Mutational series of a nanobody designed against a Rhodobacterales antibiotic biosynthesis monooxygenase

The target is a Rhodobacterales protein annotated as an antibiotic biosynthesis monooxygenase. Its binding site comprises a β-strand with accessible backbone groups, together with neighbouring helices and loop residues. The binder is a nanobody (VHH). All structures and binding changes described here are computational predictions, not experimental observations.

Target sequence: MTQIAETVTFKLAADVTKEDFVNIMKGTESFVRNADGFVFRRLSAGDDGLWTDTVIWADMDCAQSAAAAFPKQDFAPAVMAAIAPDTVTMRHDAIHWTIGAS

Starting nanobody sequence: EVQLVESGGGLVQPGRSLTLSCAASGFTVSGYAMGWYRQAPGKQRELVAAILSTVTIYADSVKGRFTISRDNAKNSIYLQMNSLRPEDTALYYCAKIGINWSVKNLLGNVFYWGQGTQVTVSS

The two are predicted to dock like this:
Amino acid sequence: MTQIAETVTFKLAADVTKEDFVNIMKGTESFVRNADGFVFRRLSAGDDGLWTDTVIWADMDCAQSAAAAFPKQDFAPAVMAAIAPDTVTMRHDAIHWTIGAS
Amino acid sequence: EVQLVESGGGLVQPGRSLTLSCAASGFTVSGYAMGWYRQAPGKQRELVAAILSTVTIYADSVKGRFTISRDNAKNSIYLQMNSLRPEDTALYYCAKIGINWSVKNLLGNVFYWGQGTQVTVSS
Repeated sequence: MTQIAETVTFKLAADVTKEDFVNIMKGTESFVRNADGFVFRRLSAGDDGLWTDTVIWADMDCAQSAAAAFPKQDFAPAVMAAIAPDTVTMRHDAIHWTIGAS
Repeated sequence: EVQLVESGGGLVQPGRSLTLSCAASGFTVSGYAMGWYRQAPGKQRELVAAILSTVTIYADSVKGRFTISRDNAKNSIYLQMNSLRPEDTALYYCAKIGINWSVKNLLGNVFYWGQGTQVTVSS
């Protein structure tokens, strides 16, 4: 099956620091790590304040199942409150080639 | 095959409520972003409400009056419309939003449309 790169970009809500946001997002680790088809995740930010959250899924069904379950998690209100909602963009890209360090 | 079937439209008096339903087949609604859009005669189709992965979005004209919801067991989405006004008169469409979307351009990201259900608000 073709792996999927789920890429979400956004800006933080006012008065949310980088450190605060990373701590909030660490609260999602157990959910994402245990979700069916989870492969990899990274969270990054640019100098312009745009954040990028990338998750690699085994297939599109896994990505969509996780997206349906996320709003129901106990950490979801804190995550949603920390993000400026009118800034959100979502992409799902098929992965055609990957290389890792070793 | 993907199908979206809207129902629940009708003629109602101003100030009344209606609930629109959209039954989906050919895919599972819980895994997708979904929306309600409307088109009044002579006007362009516009977003009413969307339920995205982590957020709900409403047009300014309906905030506080309309609520979008999802029922995974029935593979359906709903639009609860309260305090209806004559300007809410339109053909209402259920929509499956594509897998790539931006809050700024939800209309441009619609992947499938239903056939629509008419809502008429008149004395």

Numbering is sequential along each chain and follows no antibody scheme. In the starting model, nanobody CDR3 residues Ile99 to Val103 run alongside target residues Val88 to His92. CDR2 meets target Phe70 and Met80, and CDR1 reaches target Gln64. Each candidate is made from, and compared with, the best design so far, called the parent.

The first candidate carries p.Val103Tyr in CDR3, where valine rests against target Asp86 and Val88 and shares a backbone hydrogen bond with the latter. The predicted effect is to reduce binding. The tyrosine variant cannot be placed reliably; its ring may be too large for a position held so close to the target backbone.

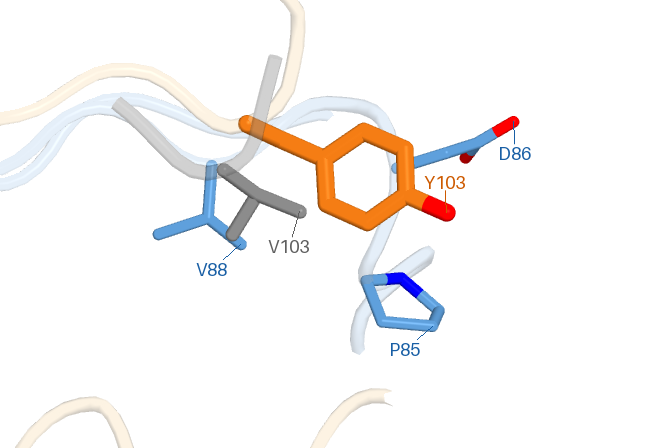
The p.Val103Tyr site, with the old side chain in gray, the new one in orange, and target Pro85, Asp86 and Val88 in blue. In every panel, a dashed line is a polar contact in that particular model; a bond that most other predictions lack is treated as absent in the text.

The mutation p.Asn100Tyr replaces a CDR3 asparagine that lies against target Arg91 and hydrogen-bonds to the backbone of target His92. Against the parent, it is predicted to lose heavily on binding. No dependable complex emerges, plausibly because the bulky ring cannot reproduce the amide's hydrogen bond.

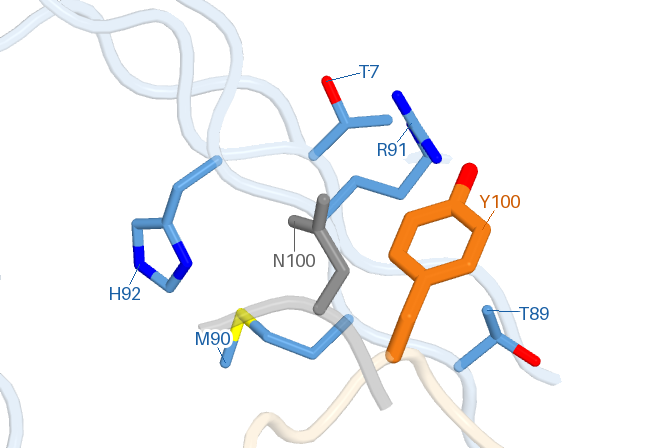
The p.Asn100Tyr variant laid onto the parent's pose, near target Thr7 and Thr89 to His92.

At the same position, p.Asn100Ser puts a small hydroxyl in place of the amide that meets target Arg91 and His92. Carrying it, the nanobody is expected to bind far worse than the parent. Its contacts are uncertain, but polarity alone appears insufficient, and serine may fall short of the target backbone.

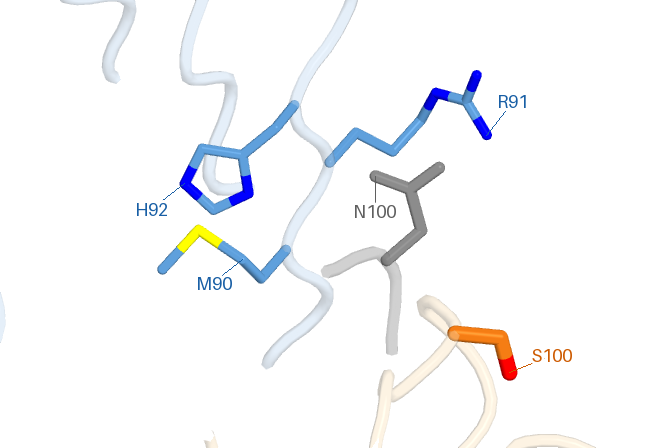
The p.Asn100Ser variant on the parent's pose, beside target Met90, Arg91 and His92.

With p.Asn100Val, the asparagine bonded to target His92 becomes a branched, nonpolar residue of similar size. With the parent as the baseline, this sharply lowers computed affinity. The binding geometry is unresolved. Valine's side chain cannot form hydrogen bonds, which suggests that filling the space is not enough.

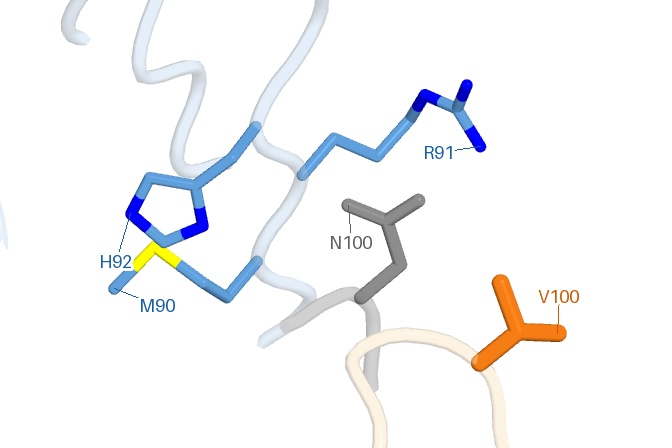
The p.Asn100Val variant on the parent's pose, with target Met90, Arg91 and His92.

Further along CDR3, p.Lys104Arg alters a lysine that only grazes target Asp86. Modelled binding, relative to the parent, is much weaker. No trustworthy arrangement is obtained, and lysine's slight contact does not explain so large a loss, particularly as arginine keeps the positive charge.

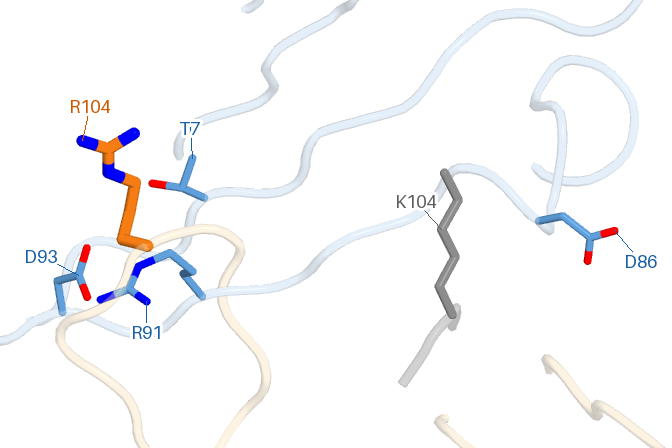
The p.Lys104Arg variant on the parent's pose, among target Thr7, Asp86, Arg91 and Asp93.

The mutation p.Asn100Gln lengthens the side chain touching target Arg91 and His92 by one methylene while keeping its amide. If it is engineered into the nanobody, the target is predicted to find a far looser partner. The new contacts cannot be assigned, but the extra length probably carries the amide out of hydrogen-bonding position.

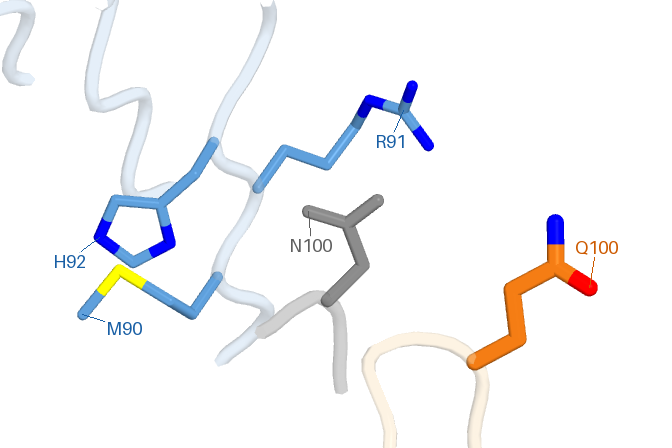
The p.Asn100Gln variant overlaid on the parent's pose, beside target Met90, Arg91 and His92.

In p.Asn100Trp, a large indole replaces the amide beside target Arg91 and His92. Its computed effect is to reduce binding greatly, and the model offers no convincing complex. Although tryptophan can stack on arginine, any such benefit seems outweighed by its bulk or by loss of the asparagine's hydrogen bond.

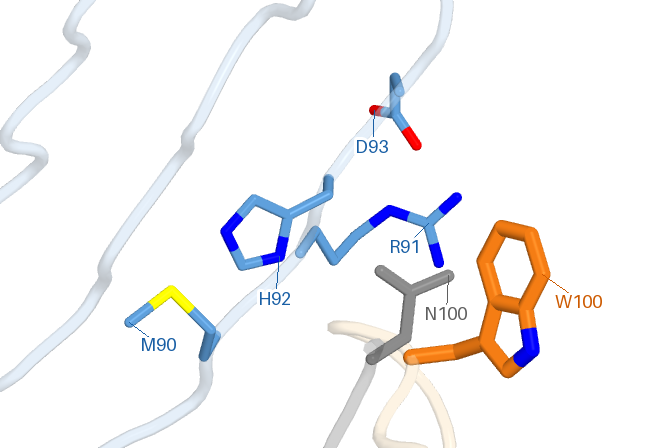
The p.Asn100Trp variant on the parent's pose, alongside target Met90 to Asp93.

The next candidate carries p.Ser102Lys, at a CDR3 serine that sits against target Thr89. Against the parent, it is expected to lose on binding by a wide margin. Its placement is uncertain. A long, charged side chain may crowd the paired strands or be repelled by nearby target Arg91.

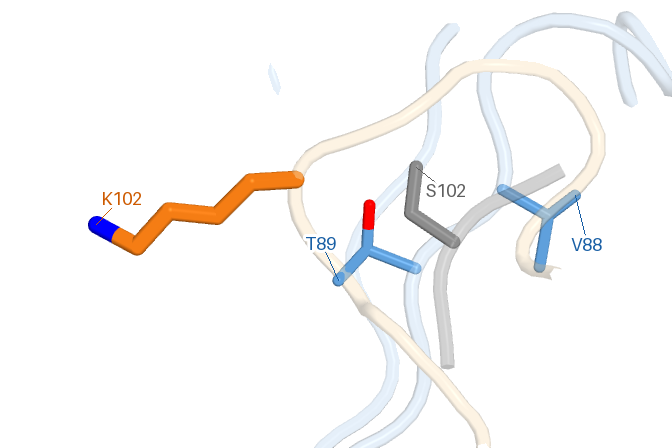
The p.Ser102Lys variant on the parent's pose, next to target Val88 and Thr89.

The mutation p.Lys104His exchanges the lysine brushing target Asp86 for a shorter, mostly neutral ring. Carrying it, the nanobody binds far worse than the parent in the prediction, with no well-defined orientation. Charge loss cannot account for both this result and the arginine one, so lysine's shape or flexibility may matter, although the contacts do not show how.

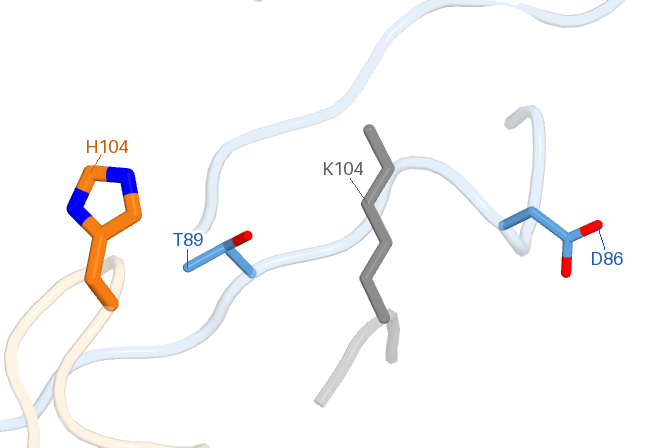
The p.Lys104His variant on the parent's pose, near target Asp86 and Thr89.

In CDR2, p.Val55Leu extends a valine that makes only marginal contact with target Met80. Taking the parent as the baseline, it raises predicted affinity. Leucine settles against target Pro85 and Val88, so its longer reach probably buries nonpolar surface that valine leaves uncovered. This candidate becomes the parent.

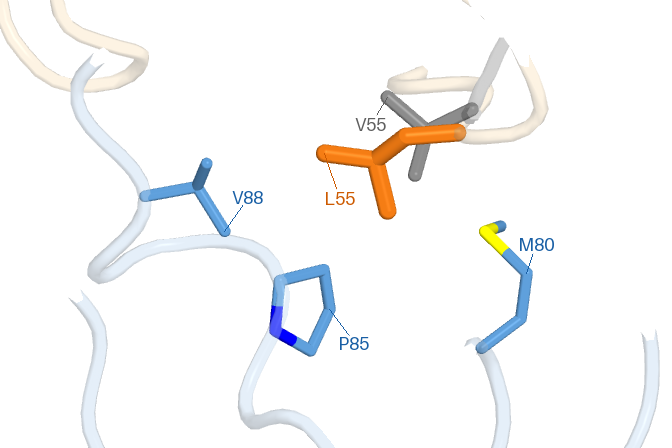
The p.Val55Leu site with target Met80, Pro85 and Val88.

On this background, p.Val103Leu changes a valine that touches target Pro85, Asp86 and Val88 and pairs with the Val88 backbone. Computed binding is much weaker than the parent's, and leucine's contacts cannot be established. Together with the tyrosine result, this suggests a preference for compact, β-branched valine, which favours an extended backbone.

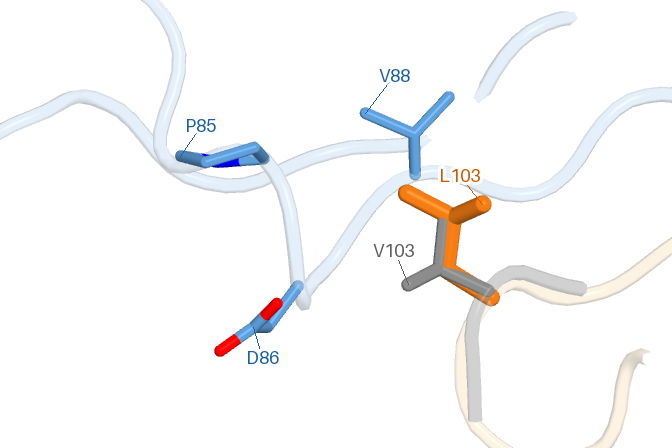
The p.Val103Leu site with target Pro85, Asp86 and Val88.

The mutation p.Ser53Met enlarges a CDR2 serine that scarcely reaches target Ala67 and Pro71. If it is introduced, the target is expected to find an essentially unchanged partner. Methionine does lean on target Ala67, but this small contact may only offset the cost of ordering a flexible side chain. The parent keeps Ser53.

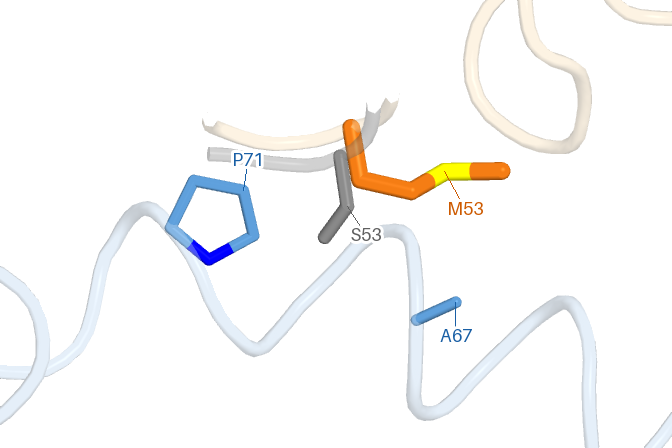
The p.Ser53Met site with target Ala67 and Pro71.

The adjacent mutation, p.Thr54Phe, replaces a threonine in contact with target Phe70, Pro71 and Met80. Its predicted effect is to boost binding. On the target, phenylalanine keeps Phe70 and Met80, gives up Pro71, and also reaches Val8, Ile83 and Val88. The ring probably fills this hydrophobic pocket better than the small, partly polar threonine. It joins Leu55 in the new parent.

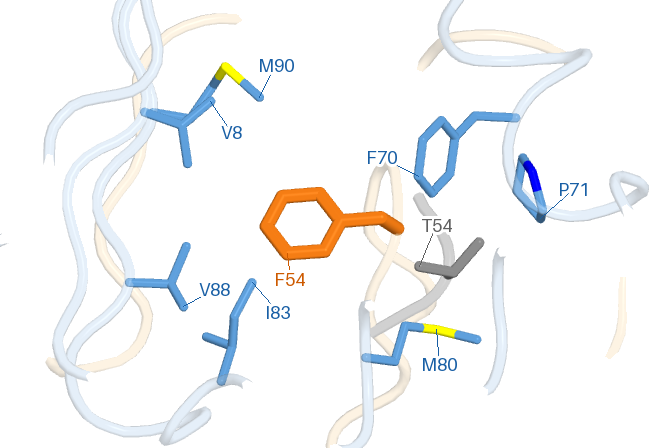
The p.Thr54Phe site among target Val8, Phe70, Pro71, Met80, Ile83, Val88 and Met90.

Back in CDR3, p.Trp101Tyr alters a tryptophan that covers target Val88 and Met90 and shares a backbone hydrogen bond with Met90. Against the parent, the candidate loses on modelled binding. Tyrosine retains both interactions with target Met90 but no longer reaches Val88. Elsewhere, nanobody Ser53 and Leu55 gain contact with target Ala67 and Met80, respectively, while nanobody Ser102 parts from target Thr89. The smaller ring probably buries less nonpolar surface, and these shifts apparently do not compensate.

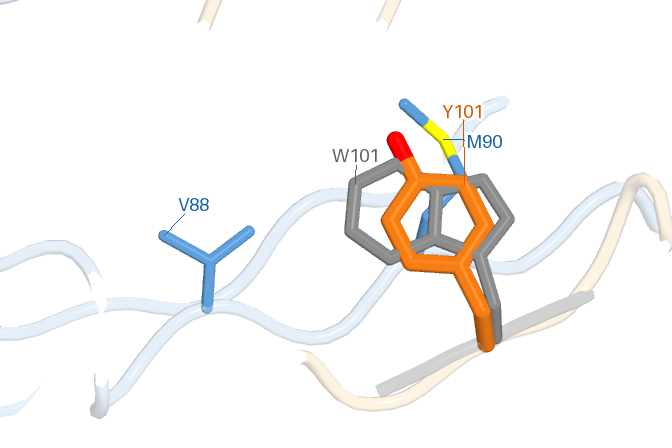
The p.Trp101Tyr site with target Val88 and Met90.

In CDR1, p.Tyr32Asn replaces a tyrosine that both lies against target Gln64 and hydrogen-bonds to it. Carrying this mutation, the nanobody is predicted to bind better than the parent. Asparagine keeps a hydrogen bond to target Gln64 without the ring's packing. The contacts alone do not explain the gain, though a compact amide may fit more easily beside this polar helix residue. The mutation is carried forward.

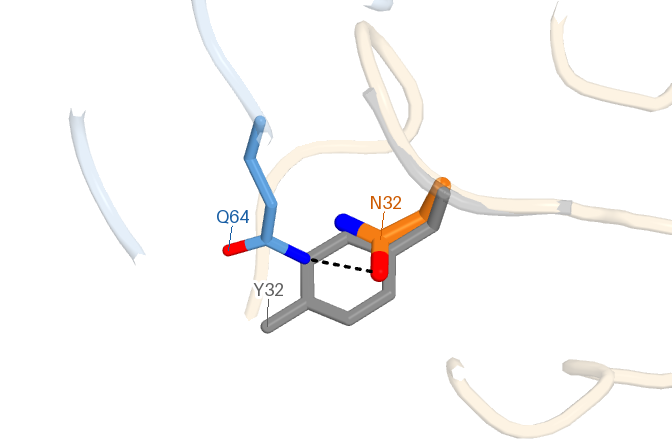
The p.Tyr32Asn site with target Gln64.

The mutation p.Trp101Asn puts a small polar side chain where the indole covers target Val88 and Met90. With the parent as the baseline, it greatly lowers expected affinity. No reliable complex is predicted. Asparagine could in principle keep the backbone hydrogen bond, so the loss of hydrophobic coverage is the likelier cause, consistent with the milder effect of tyrosine.

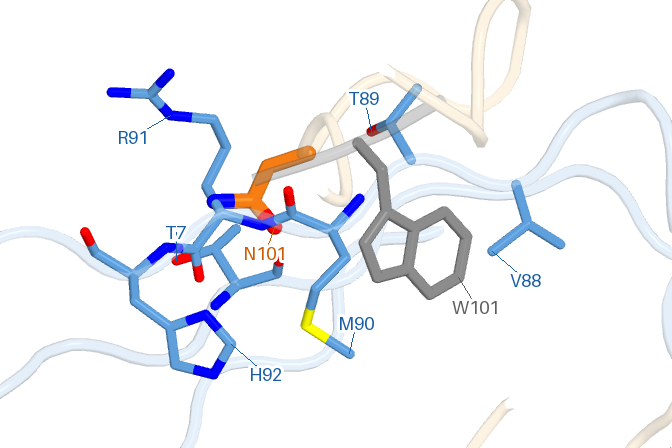
The p.Trp101Asn variant on the parent's pose, near target Thr7 and Val88 to His92.

The best design of the series combines p.Tyr32Asn, p.Thr54Phe and p.Val55Leu with an unchanged CDR3. It is predicted to bind far better than the starting nanobody, and its interface is modelled with confidence.

Final nanobody sequence: EVQLVESGGGLVQPGRSLTLSCAASGFTVSGNAMGWYRQAPGKQRELVAAILSFLTIYADSVKGRFTISRDNAKNSIYLQMNSLRPEDTALYYCAKIGINWSVKNLLGNVFYWGQGTQVTVSS

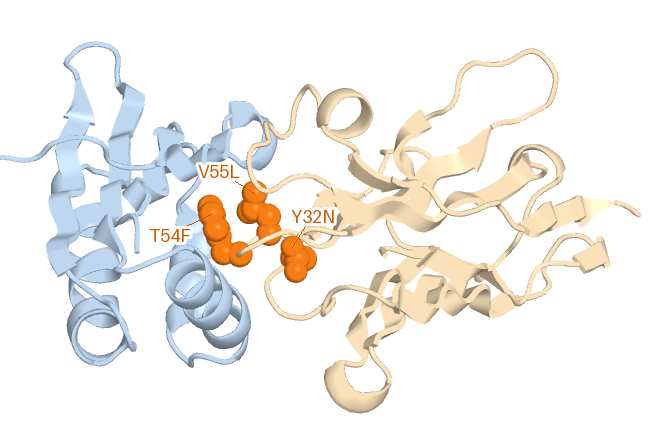
The whole final complex, with the target in pale blue, the nanobody in pale orange, and side chains that differ from the start as orange spheres.

The predictions favour a binder whose CDR3 pairs with the target backbone from Val88 to His92. On the nanobody, this calls for asparagine at 100 to bond to target His92, tryptophan at 101 to cover target Val88 and Met90, and compact valine at 103. Serine is preferred to lysine at 102, and lysine to arginine or histidine at 104. Nanobody Ile99 contacts target Met60 and His92 but is untested. Every CDR3 mutation tried lowers predicted binding, so even conservative exchanges at positions 100 to 104 warrant caution.

Outside CDR3, the predictions favour larger hydrophobic residues facing the target's nonpolar patch: phenylalanine at nanobody position 54 against target Val8, Phe70, Met80 and Val88, and leucine at 55 against target Pro85 and Val88. A small hydrogen-bonding amide at 32 suits target Gln64, whereas methionine at 53 brings no evident benefit. The changes to avoid are replacing the asparagine at 100, shrinking the ring at 101, and adding bulk at 102 or 103.